# Editing a nanobody against UTP pyrophosphatase

The target was UTP pyrophosphatase from Pseudomonadota.

Target sequence: MRFLGGYPPGVLDQVRELAAAGKLGEHISRRYPDQHGVQSDRALYDYASELKQEFLRSAPPLHKVGYDARLDTAHKALGLHTAISRVQGGKLKAKKEIRVASLFKEAPSEFLRMIVVHELAHLKESDHNKAFYRLCEHMEPRYHQLEFDTRLWLAWRELERGST

Starting nanobody, numbered sequentially along its chain: EVQLVESGGGLVQPGGSLRLSCAASDYEFSYYTLGWYRQAPGKGREFVAAISMSDITKYADSVKGRFTISRDNSKNTVYLQMNSLRAEDTAVYYCAASHEYIGLRRYWGQGTQVTVSS

Modelled complex:
């Protein structure tokens, strides 16, 4: 799985087992049955602003928040590939913007929370260093599990598109 | 193919202490969520404690404040320190391991008997 690089071999073997059994979608939907209503740029701004006020009051003000369909390839949708996206389509000064791949409109509510938390952490930390992940964990203790499951969800969506 | 071997069980008086150990023979030990479960005679296996690969712990309500789980990745070993033992803690204690993130397989030890009796 291309999006699961860096996870332990035993984890990847279990992912391949689920994929081979055709159970990736069932695995995700059983764990994350809830959809969200954050379906517009305004709703996303309000969502991100509420989290920022709760956890990151000292961080710089949000300038812009919105969905962006140009981020809807799997490698661009995750914050791990934000540096690639900045090189391809953004400037360092654009850190005062939060852009979320539009595919997250279709995601479980927990996956939207994960990616918004990821982008909010970039208000204080530009690199994916220890301090960045500590901010993510502070805002969402499940952060690392949710990132993994989001990557799994993206891999599943890629498999479904390839099969049609 | 995780092999788990528990030790440290025995007979102890109420209020006493025991320390259980579980040694693993697997190079992926540092990537596991590790746990302890217990099974009293005639009862189902119940959760006691777990520790993630990043040392985040969880405890059953019945043991909070009395039991402490820890791990030593250099020794491939997980521990359960049991203090203030009670008769209801009498059970076979099992070590368990599963990979972090996605735990389709759970590996079990053979168990070690803990008996709390005056």
């Amino acid at each position: 799985m291309r999006f699961l690089g860096g996870y332990p071999p035993g984890v990847l073997d279990q992912v391949r087992e689920l994929a081979a059994a055709g159970k990736l979608g069932e695995h995700i939907s059983r764990r994350y049955p809830d959809q969200h209503g954050v379906q517009s740029d305004r709703a996303l701004y309000d969502y991100a602003s509420e989290l920022k006020q709760e956890f990151l009051r000292s961080a710089p003000p949000l300038h812009k928040v919105g969905y962006d369909a140009r981020l809807d390839t799997a490698h661009k949708a995750l914050g791990l590939h934000t540096a690639i996206s900045r090189v391809q389509g953004g400037k360092l000064k654009a850190k005062k913007e939060i852009r979320v791949a539009s595919l997250f409109k279709e995601a479980p509510s927990e996956f939207l929370r994960m990616i918004v938390v990821h982008e909010l952490a970039h208000l204080k930390e530009s690199d994916h260093n220890k301090a960045f992940y500590r901010l993510c964990e502070h805002m969402e203790p499940r952060y690392h599990q949710l990132e993994f499951d989001t990557r799994l969800w993206l891999a599943w969506r890629e498999l479904e598109r390839g099969s049609t | 193919e995780v092999q788990l071997v528990e030790s440290g069980g025995g007979l102890v008086q109420p209020g006493g202490s025991l320390r259980l150990s579980c040694a693993a023979s697997d190079y992926e030990f540092s990537y596991y969520t590790l746990g302890w479960y217990r099974q009293a005679p005639g009862k189902g296996r119940e959760f006691v404690a777990a520790i993630s690969m990043s040392d985040i712990t969880k405890y059953a309500d019945s043991v909070k404040g009395r039991f402490t789980i820890s791990r030593d990745n250099s020794k491939n070993t997980v521990y359960l320190q049991m203090n203030s033992l009670r008769a209801e803690d009498t059970a076979v204690y099992y070590c368990a391991a599963s990979h972090e993130y996605i735990g389709l397989r759970r590996y079990w030890g053979q168990g070690t008997q803990v008996t709390v009796s005056s």

All structures and binding changes here were predicted by a computer model, and none were measured in the lab.

## R105I

R105I, placed in the starting nanobody, shifted predicted binding unfavorably. It replaced a positively charged arginine in the binder's CDR3 loop with a branched hydrocarbon. The model could not place either version reliably on the target, so there were no contacts to explain the drop. The starting sequence remained the baseline, meaning the best design so far.

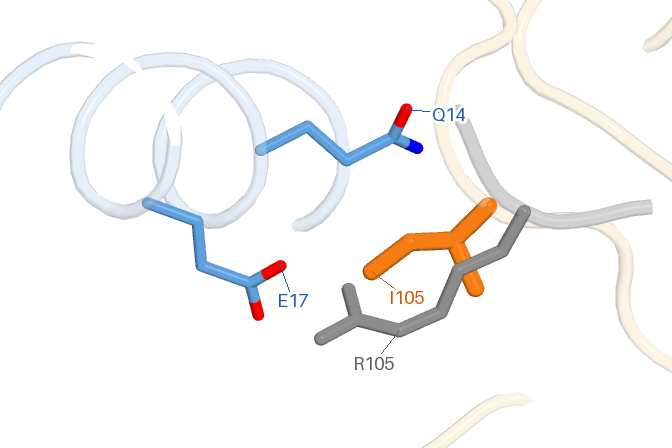
R105I near target Q14 and E17, with the old side chain in gray, the new one in orange and target residues in blue. The close-ups each come from a single predicted structure, whose polar contacts are dashed; only those that persist from model to model count as bonds in the text.

## E28K+Y31F+Y101N+R105K

There was reason to expect that E28K+Y31F+Y101N+R105K made binding weaker. In CDR1, it reversed a charge and removed a hydroxyl. In CDR3, it traded an aromatic ring for a small amide and arginine for lysine. With no dependable pose and no edit isolated, the cause stayed open, and the baseline stood.

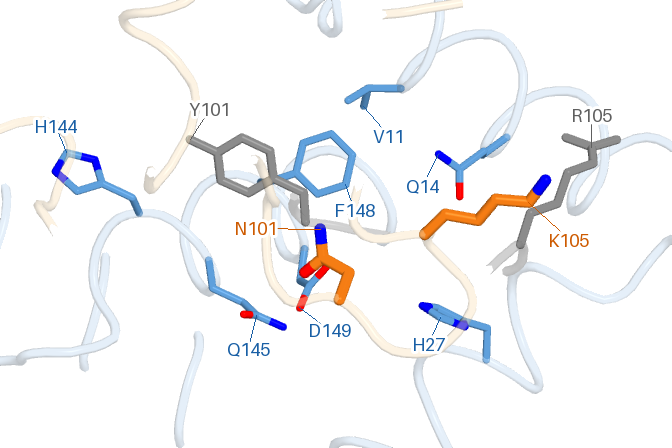
Y101N and R105K, with target residues including Q14, H144, Q145 and F148.

## Y31E+H99M+Y101P+R105S

In this model, Y31E+H99M+Y101P+R105S appeared to leave the nanobody worse at binding. The mutant gave up tyrosines in CDR1 and CDR3, became more negative and gained a methionine and a proline in CDR3. Its position on the target was as uncertain as the baseline's, and it was set aside.

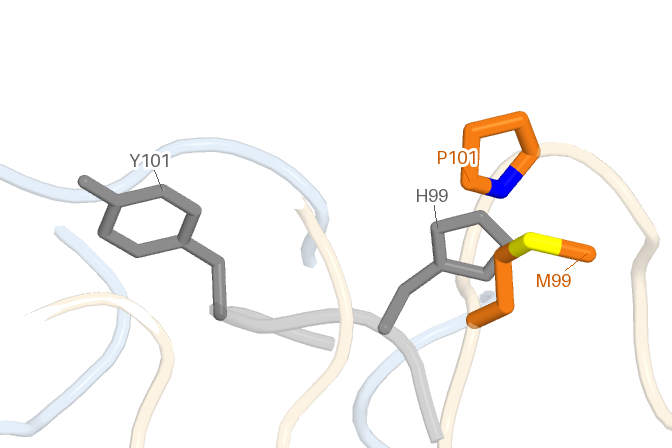
Y101P and H99M, with the old binder overlaid on the new pose and no target residue close enough to draw.

## L104P

Adding L104P to the baseline moved computed binding in an unfavorable direction. Proline restricts the backbone and lacks the amide hydrogen that other residues can donate, so it may have limited the shapes open to CDR3. No reliable complex was available to check that idea. The binder kept L104.

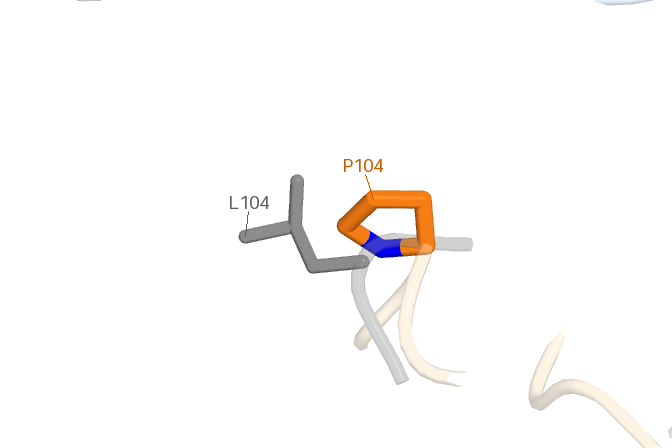
L104P, with the old binder superimposed on the new pose and no target residue within drawing range.

## Y101H+I102M+L104Y+R105N

Weaker binding was also the expectation for Y101H+I102M+L104Y+R105N. This mutant rewrote much of CDR3, with a smaller ring at 101, a flexible chain at 102, a new ring at 104 and a neutral amide at 105. The model still found no convincing way to dock it, and none of the edits was kept.

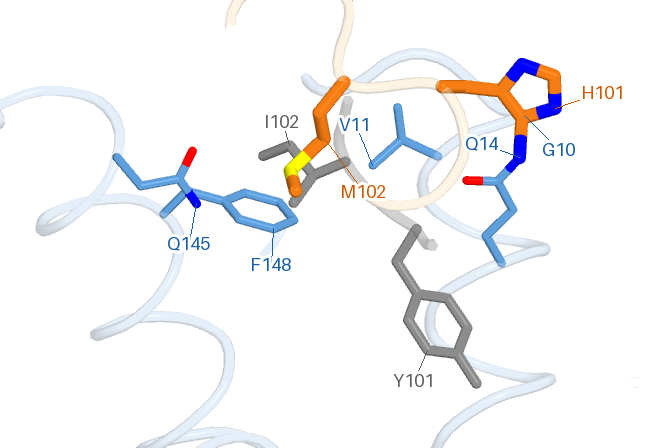
Y101H and I102M near target G10, V11, Q14, Q145 and F148, with the old binder overlaid on the new pose.

## Y31R

As modelled, Y31R seemed to make the nanobody a poorer binder. It exchanged an aromatic CDR1 side chain for a long, positively charged one. Neither version had a trustworthy pose, so the loss could not be traced to a contact. Tyrosine stayed.

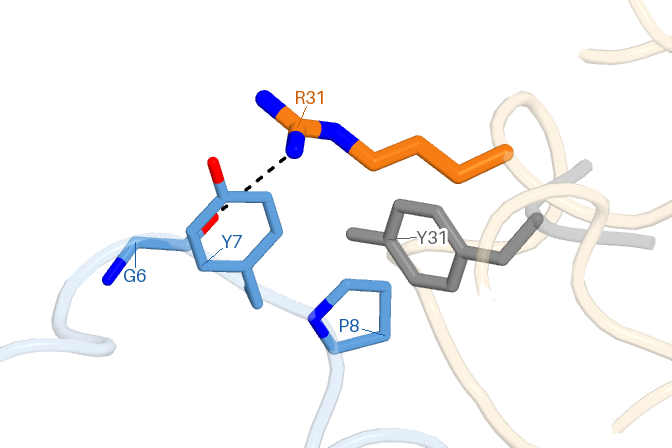
Binder edit Y31R beside target G6, Y7 and P8.

## I56T+S98T+H99Y+I102M

I56T+S98T+H99Y+I102M, placed in the baseline, shifted predicted binding favorably, and the nanobody now had a credible pose. In CDR3, the new Y99 lay against target G10 and V11. Glycine has no side chain, so it can leave room on a helix for a flat ring to settle. Binder M102 reached target Q14, V15, F148 and L152, a mostly hydrophobic patch suited to a nonpolar side chain.

Binder T56 in CDR2 and T98 in CDR3 made no consistent contact. That made Y99 and M102 the obvious suspects, but the edits arrived together and none could take the credit alone. All four entered the new baseline.

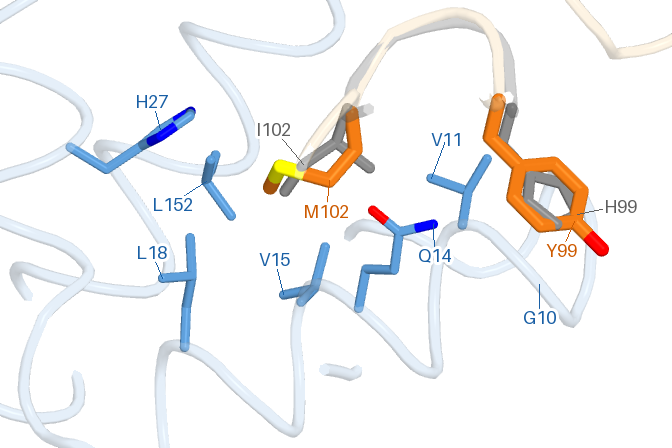
I102M and H99Y among target residues including G10, V11, Q14, V15 and L152.

## E28L+Y99V+Y101Q+L104I

There was reason to expect much weaker binding from E28L+Y99V+Y101Q+L104I. In the baseline, binder E28 only grazed target P8, P9 and G10, but the CDR3 positions were well engaged. Y99 covered target G10 and V11. Y101 nestled against target Y7, H144 and F148, with a backbone hydrogen bond to Q145. L104 leaned on target Q14 and L18, with a backbone hydrogen bond to Q14.

The mutant had no reliable pose and was dropped. Removing both aromatic rings plausibly took away too much packing surface, although the other edits may have contributed.

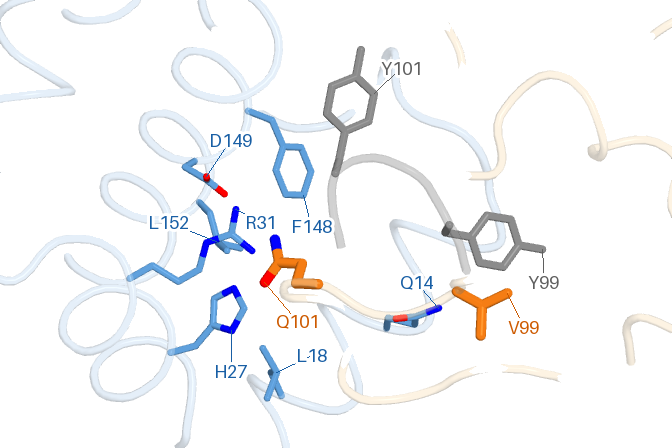
Y101Q and Y99V, with the mutant overlaid on the earlier pose and target residues including Q14, L18, H27 and F148.

## R105Q

In this model, R105Q appeared to leave the nanobody far worse at binding. Binder R105 had formed a salt bridge with target E17. Glutamine can make hydrogen bonds, but it is shorter and uncharged, and with it the model no longer settled on a complex. Since this was a single edit, it suggested that arginine's charge, its reach or both mattered here. R105 was retained.

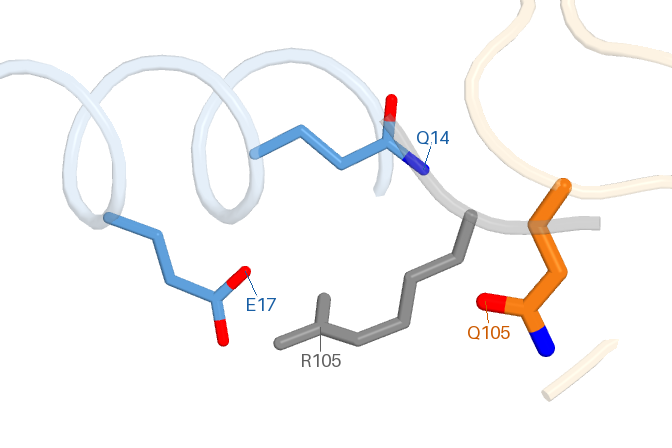
R105Q next to target Q14 and E17.

## S30R+Y32L

Introducing S30R+Y32L moved computed binding in a favorable direction. Neither CDR1 position touched the target consistently, before or after. Elsewhere, binder M102 gained a backbone hydrogen bond to target Q14. The edits may have adjusted how the neighboring CDR3 sat, but the contacts offered no direct explanation. Both were carried forward.

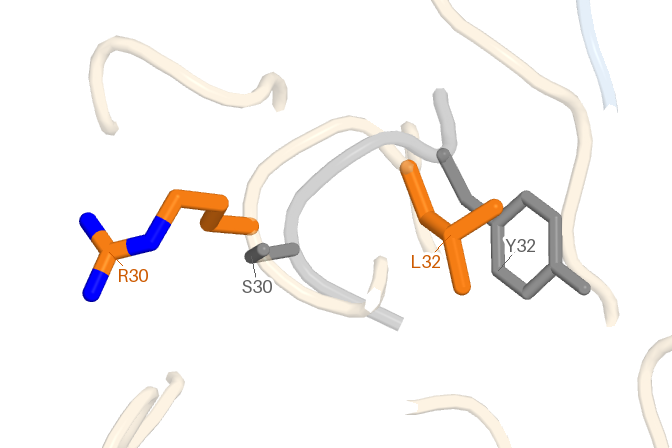
S30R and Y32L, with no target residue near enough to show.

## M102I

M102I was expected to make binding stronger. The binder's methionine had been resting against target Q14, L18, H27, F148 and L152. Isoleucine gave up L152 and the backbone hydrogen bond to Q14, kept the other packing and picked up target V11 and V15. Nearby, binder Y101 gained contact with target V11, and binder L104 with target E17.

A compact, branched side chain may have fitted this hydrophobic patch better than a long, flexible one. The edit joined the baseline and restored the starting residue, a reminder that an edit in a successful group need not be the best choice for its position.

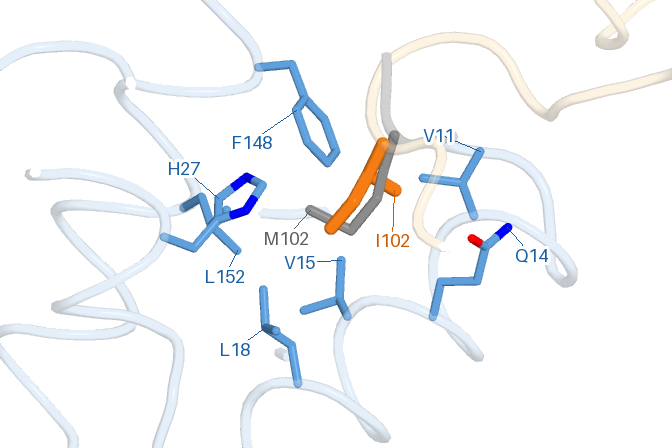
M102I surrounded by target V11, Q14, V15, L18, H27, F148 and L152.

## E100Q+Y101W+I102S+L104I

By the model's account, E100Q+Y101W+I102S+L104I left a much poorer binder. E100 had only brushed target V11, whereas Y101, I102 and L104 formed the center of the binder's contact surface. The mutant lost its dependable pose and was discarded.

Small, polar serine seemed a poor substitute for isoleucine against target V11, V15, L18 and F148. However, the bulkier ring at 101 or the altered branching at 104 could also have spoiled the fit.

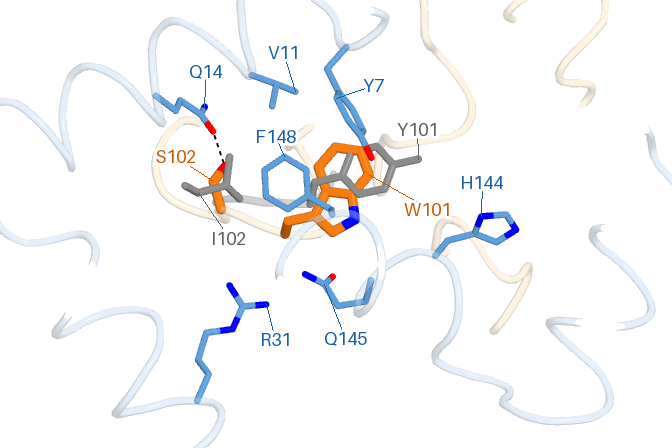
Y101W and I102S, with target residues including Y7, V11, Q14, H144 and F148.

## R30S+T56I+T98N+R106E

R30S+T56I+T98N+R106E, placed in the baseline, shifted predicted binding sharply for the worse. None of these positions held a lasting contact with the target in either version. Even so, binder Y101 lost its packing with target V11, and binder L104 with target E17.

Those changes did not readily explain so large a drop. Undoing the earlier edits at 30 and 56, changing the base of CDR3 or reversing the charge at 106 might each have acted indirectly. The baseline was unchanged.

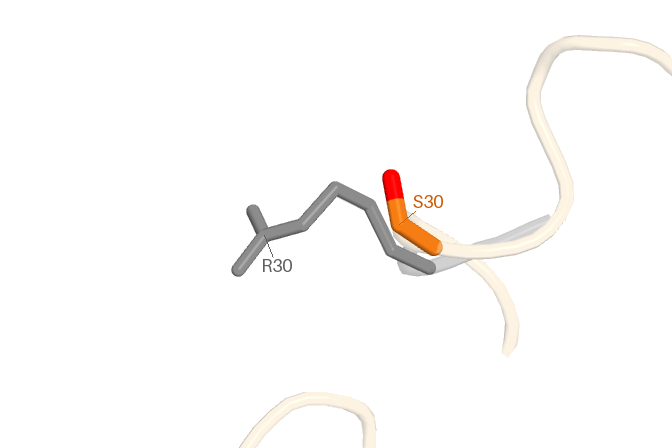
R30S, with no target residue close enough to appear.

## G103N+R105Y

There was reason to expect that G103N+R105Y weakened binding. Binder N103 skimmed target Q14, much as the glycine had. Binder Y105 replaced the salt bridge to target E17 with a hydrogen bond and lay against target Q14 and E17. Again, Y101 lost its packing with target V11, and L104 with target E17.

Tyrosine's size and hydroxyl may have let it stand in for arginine in part, since the pose survived here and had not with glutamine. The accompanying loss of a flexible glycine blurred that comparison. Neither edit was adopted.

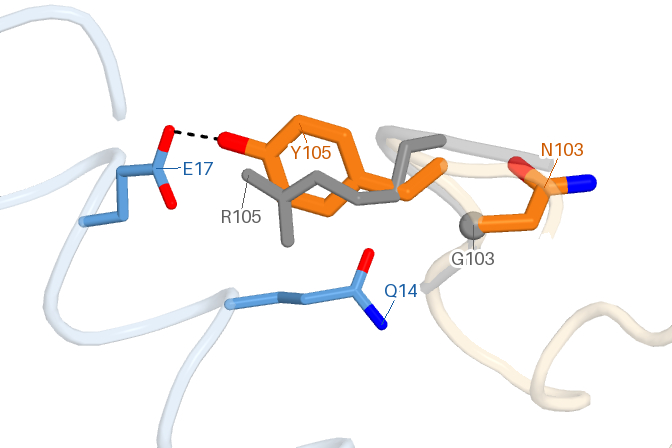
R105Y and G103N beside target Q14 and E17.

## Y99L+Y101M+I102V+L104F

In this model, Y99L+Y101M+I102V+L104F appeared to leave the nanobody far worse at binding. Every edit altered a CDR3 residue that packed against the target, across a surface running from target Y7 and G10 to L18 and F148. All the replacements were hydrophobic, yet the model could no longer place the binder with confidence. Shape and aromatic character therefore seemed to matter beyond simple greasiness. The baseline held.

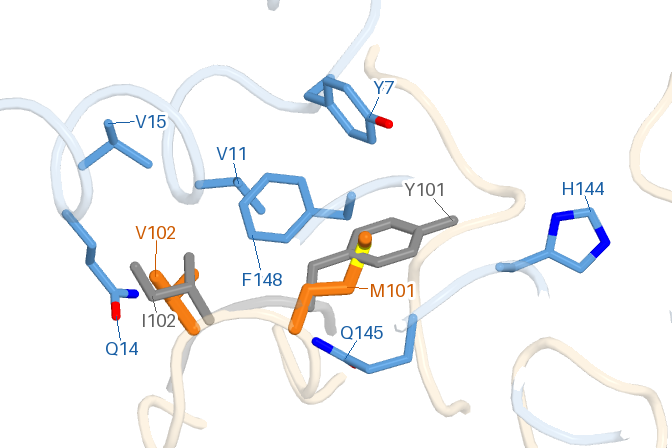
Y101M and I102V, with target residues including Y7, V11, V15, Q145 and F148.

## R106L

Putting R106L into the baseline shifted predicted binding favorably. Neither arginine nor leucine at this CDR3 position contacted the target steadily. Its neighbor Y107, however, gained a hydrogen bond to target Q14, while binder Y101 lost its packing with target V11 and binder I102 with target V15.

Leucine may have helped the loop settle differently, though the contacts did not show how. The result also indicated that the contact between Y101 and target V11 was dispensable. This mutant became the baseline.

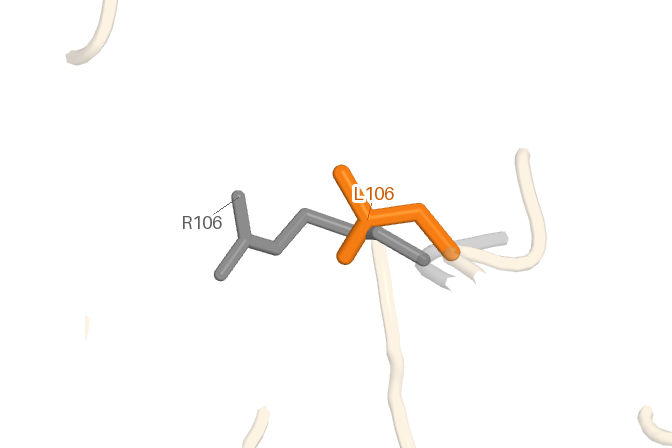
R106L, with no target residue near enough to draw.

## Y31R in the edited nanobody

Y31R, now in a baseline with a defined pose, was expected to make binding much weaker. Binder Y31 had rested against target P8, and with arginine in its place the model lost confidence in the complex. Aromatic rings pack well against proline, and a flexible, charged side chain probably could not supply the same flat surface. The direction matched the earlier Y31R mutant, and tyrosine stayed.

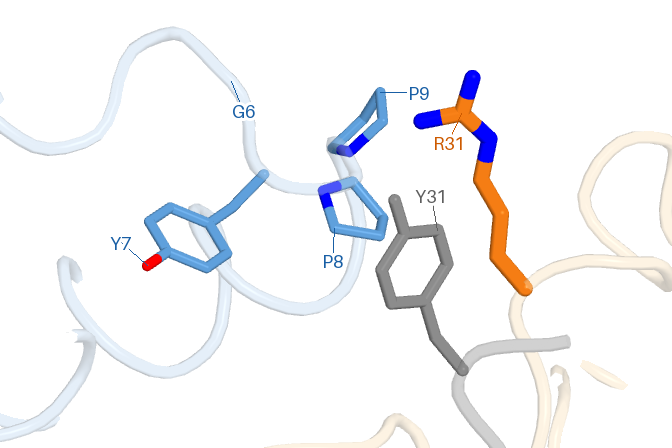
Binder edit Y31R near target G6, Y7, P8 and P9.

## The resulting design

The best design overall was the baseline reached with R106L, which differed from the start by S30R+Y32L+I56T+S98T+H99Y+R106L.

Final sequence: EVQLVESGGGLVQPGGSLRLSCAASDYEFRYLTLGWYRQAPGKGREFVAAISMSDTTKYADSVKGRFTISRDNSKNTVYLQMNSLRAEDTAVYYCAATYEYIGLRLYWGQGTQVTVSS

Its predicted binding was far better than the starting nanobody's, although the model was only moderately confident in the interface. Among the changed residues, only Y99 contacted the target steadily.

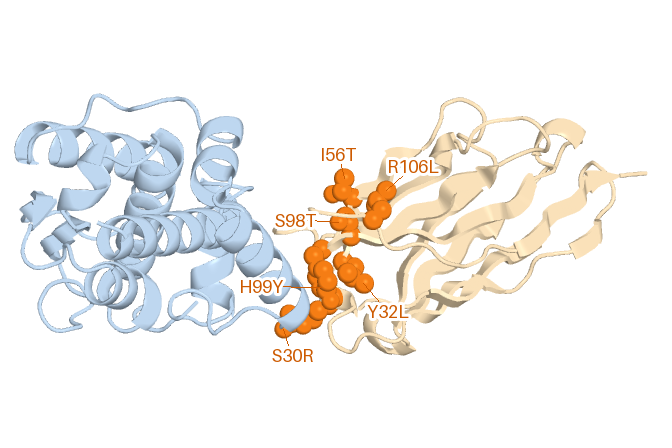
The whole final complex, with the target in pale blue, the binder in pale orange and side chains that differ from the start as orange spheres.

## What this target wants from a binder

The predictions favored a CDR3 with closely fitted aromatic and aliphatic side chains laid across the target's helices. That meant tyrosine at 99 over target G10 and V11, and tyrosine at 101 against target Y7, H144, Q145 and F148. At 102, isoleucine was preferred to methionine for the patch around target V11, L18, H27 and F148. Leucine at 104 covered target Q14, E17 and L18. The evidence for 99 and 101, and most of that for 104, came from combined edits, so those preferences were less certain.

Around this core, the model favored an aromatic ring at binder position 31 against target P8, and arginine at 105 paired with target E17. Single edits supported both. Hydrogen bonds completed the interface: binder E28 to the backbone of target G10, binder Y101 to target Q145, and binder L104 and Y107 to target Q14.

The predictions argued against arginine at binder position 31, neutral replacements at 105, proline at 104 and replacing several of the packed CDR3 residues at once, even with other hydrophobic ones. They favored keeping that core intact and tuning positions outside the direct contacts, such as 30, 32 and 106. Even there they called for small steps, since one combined change away from the interface sharply lowered predicted binding.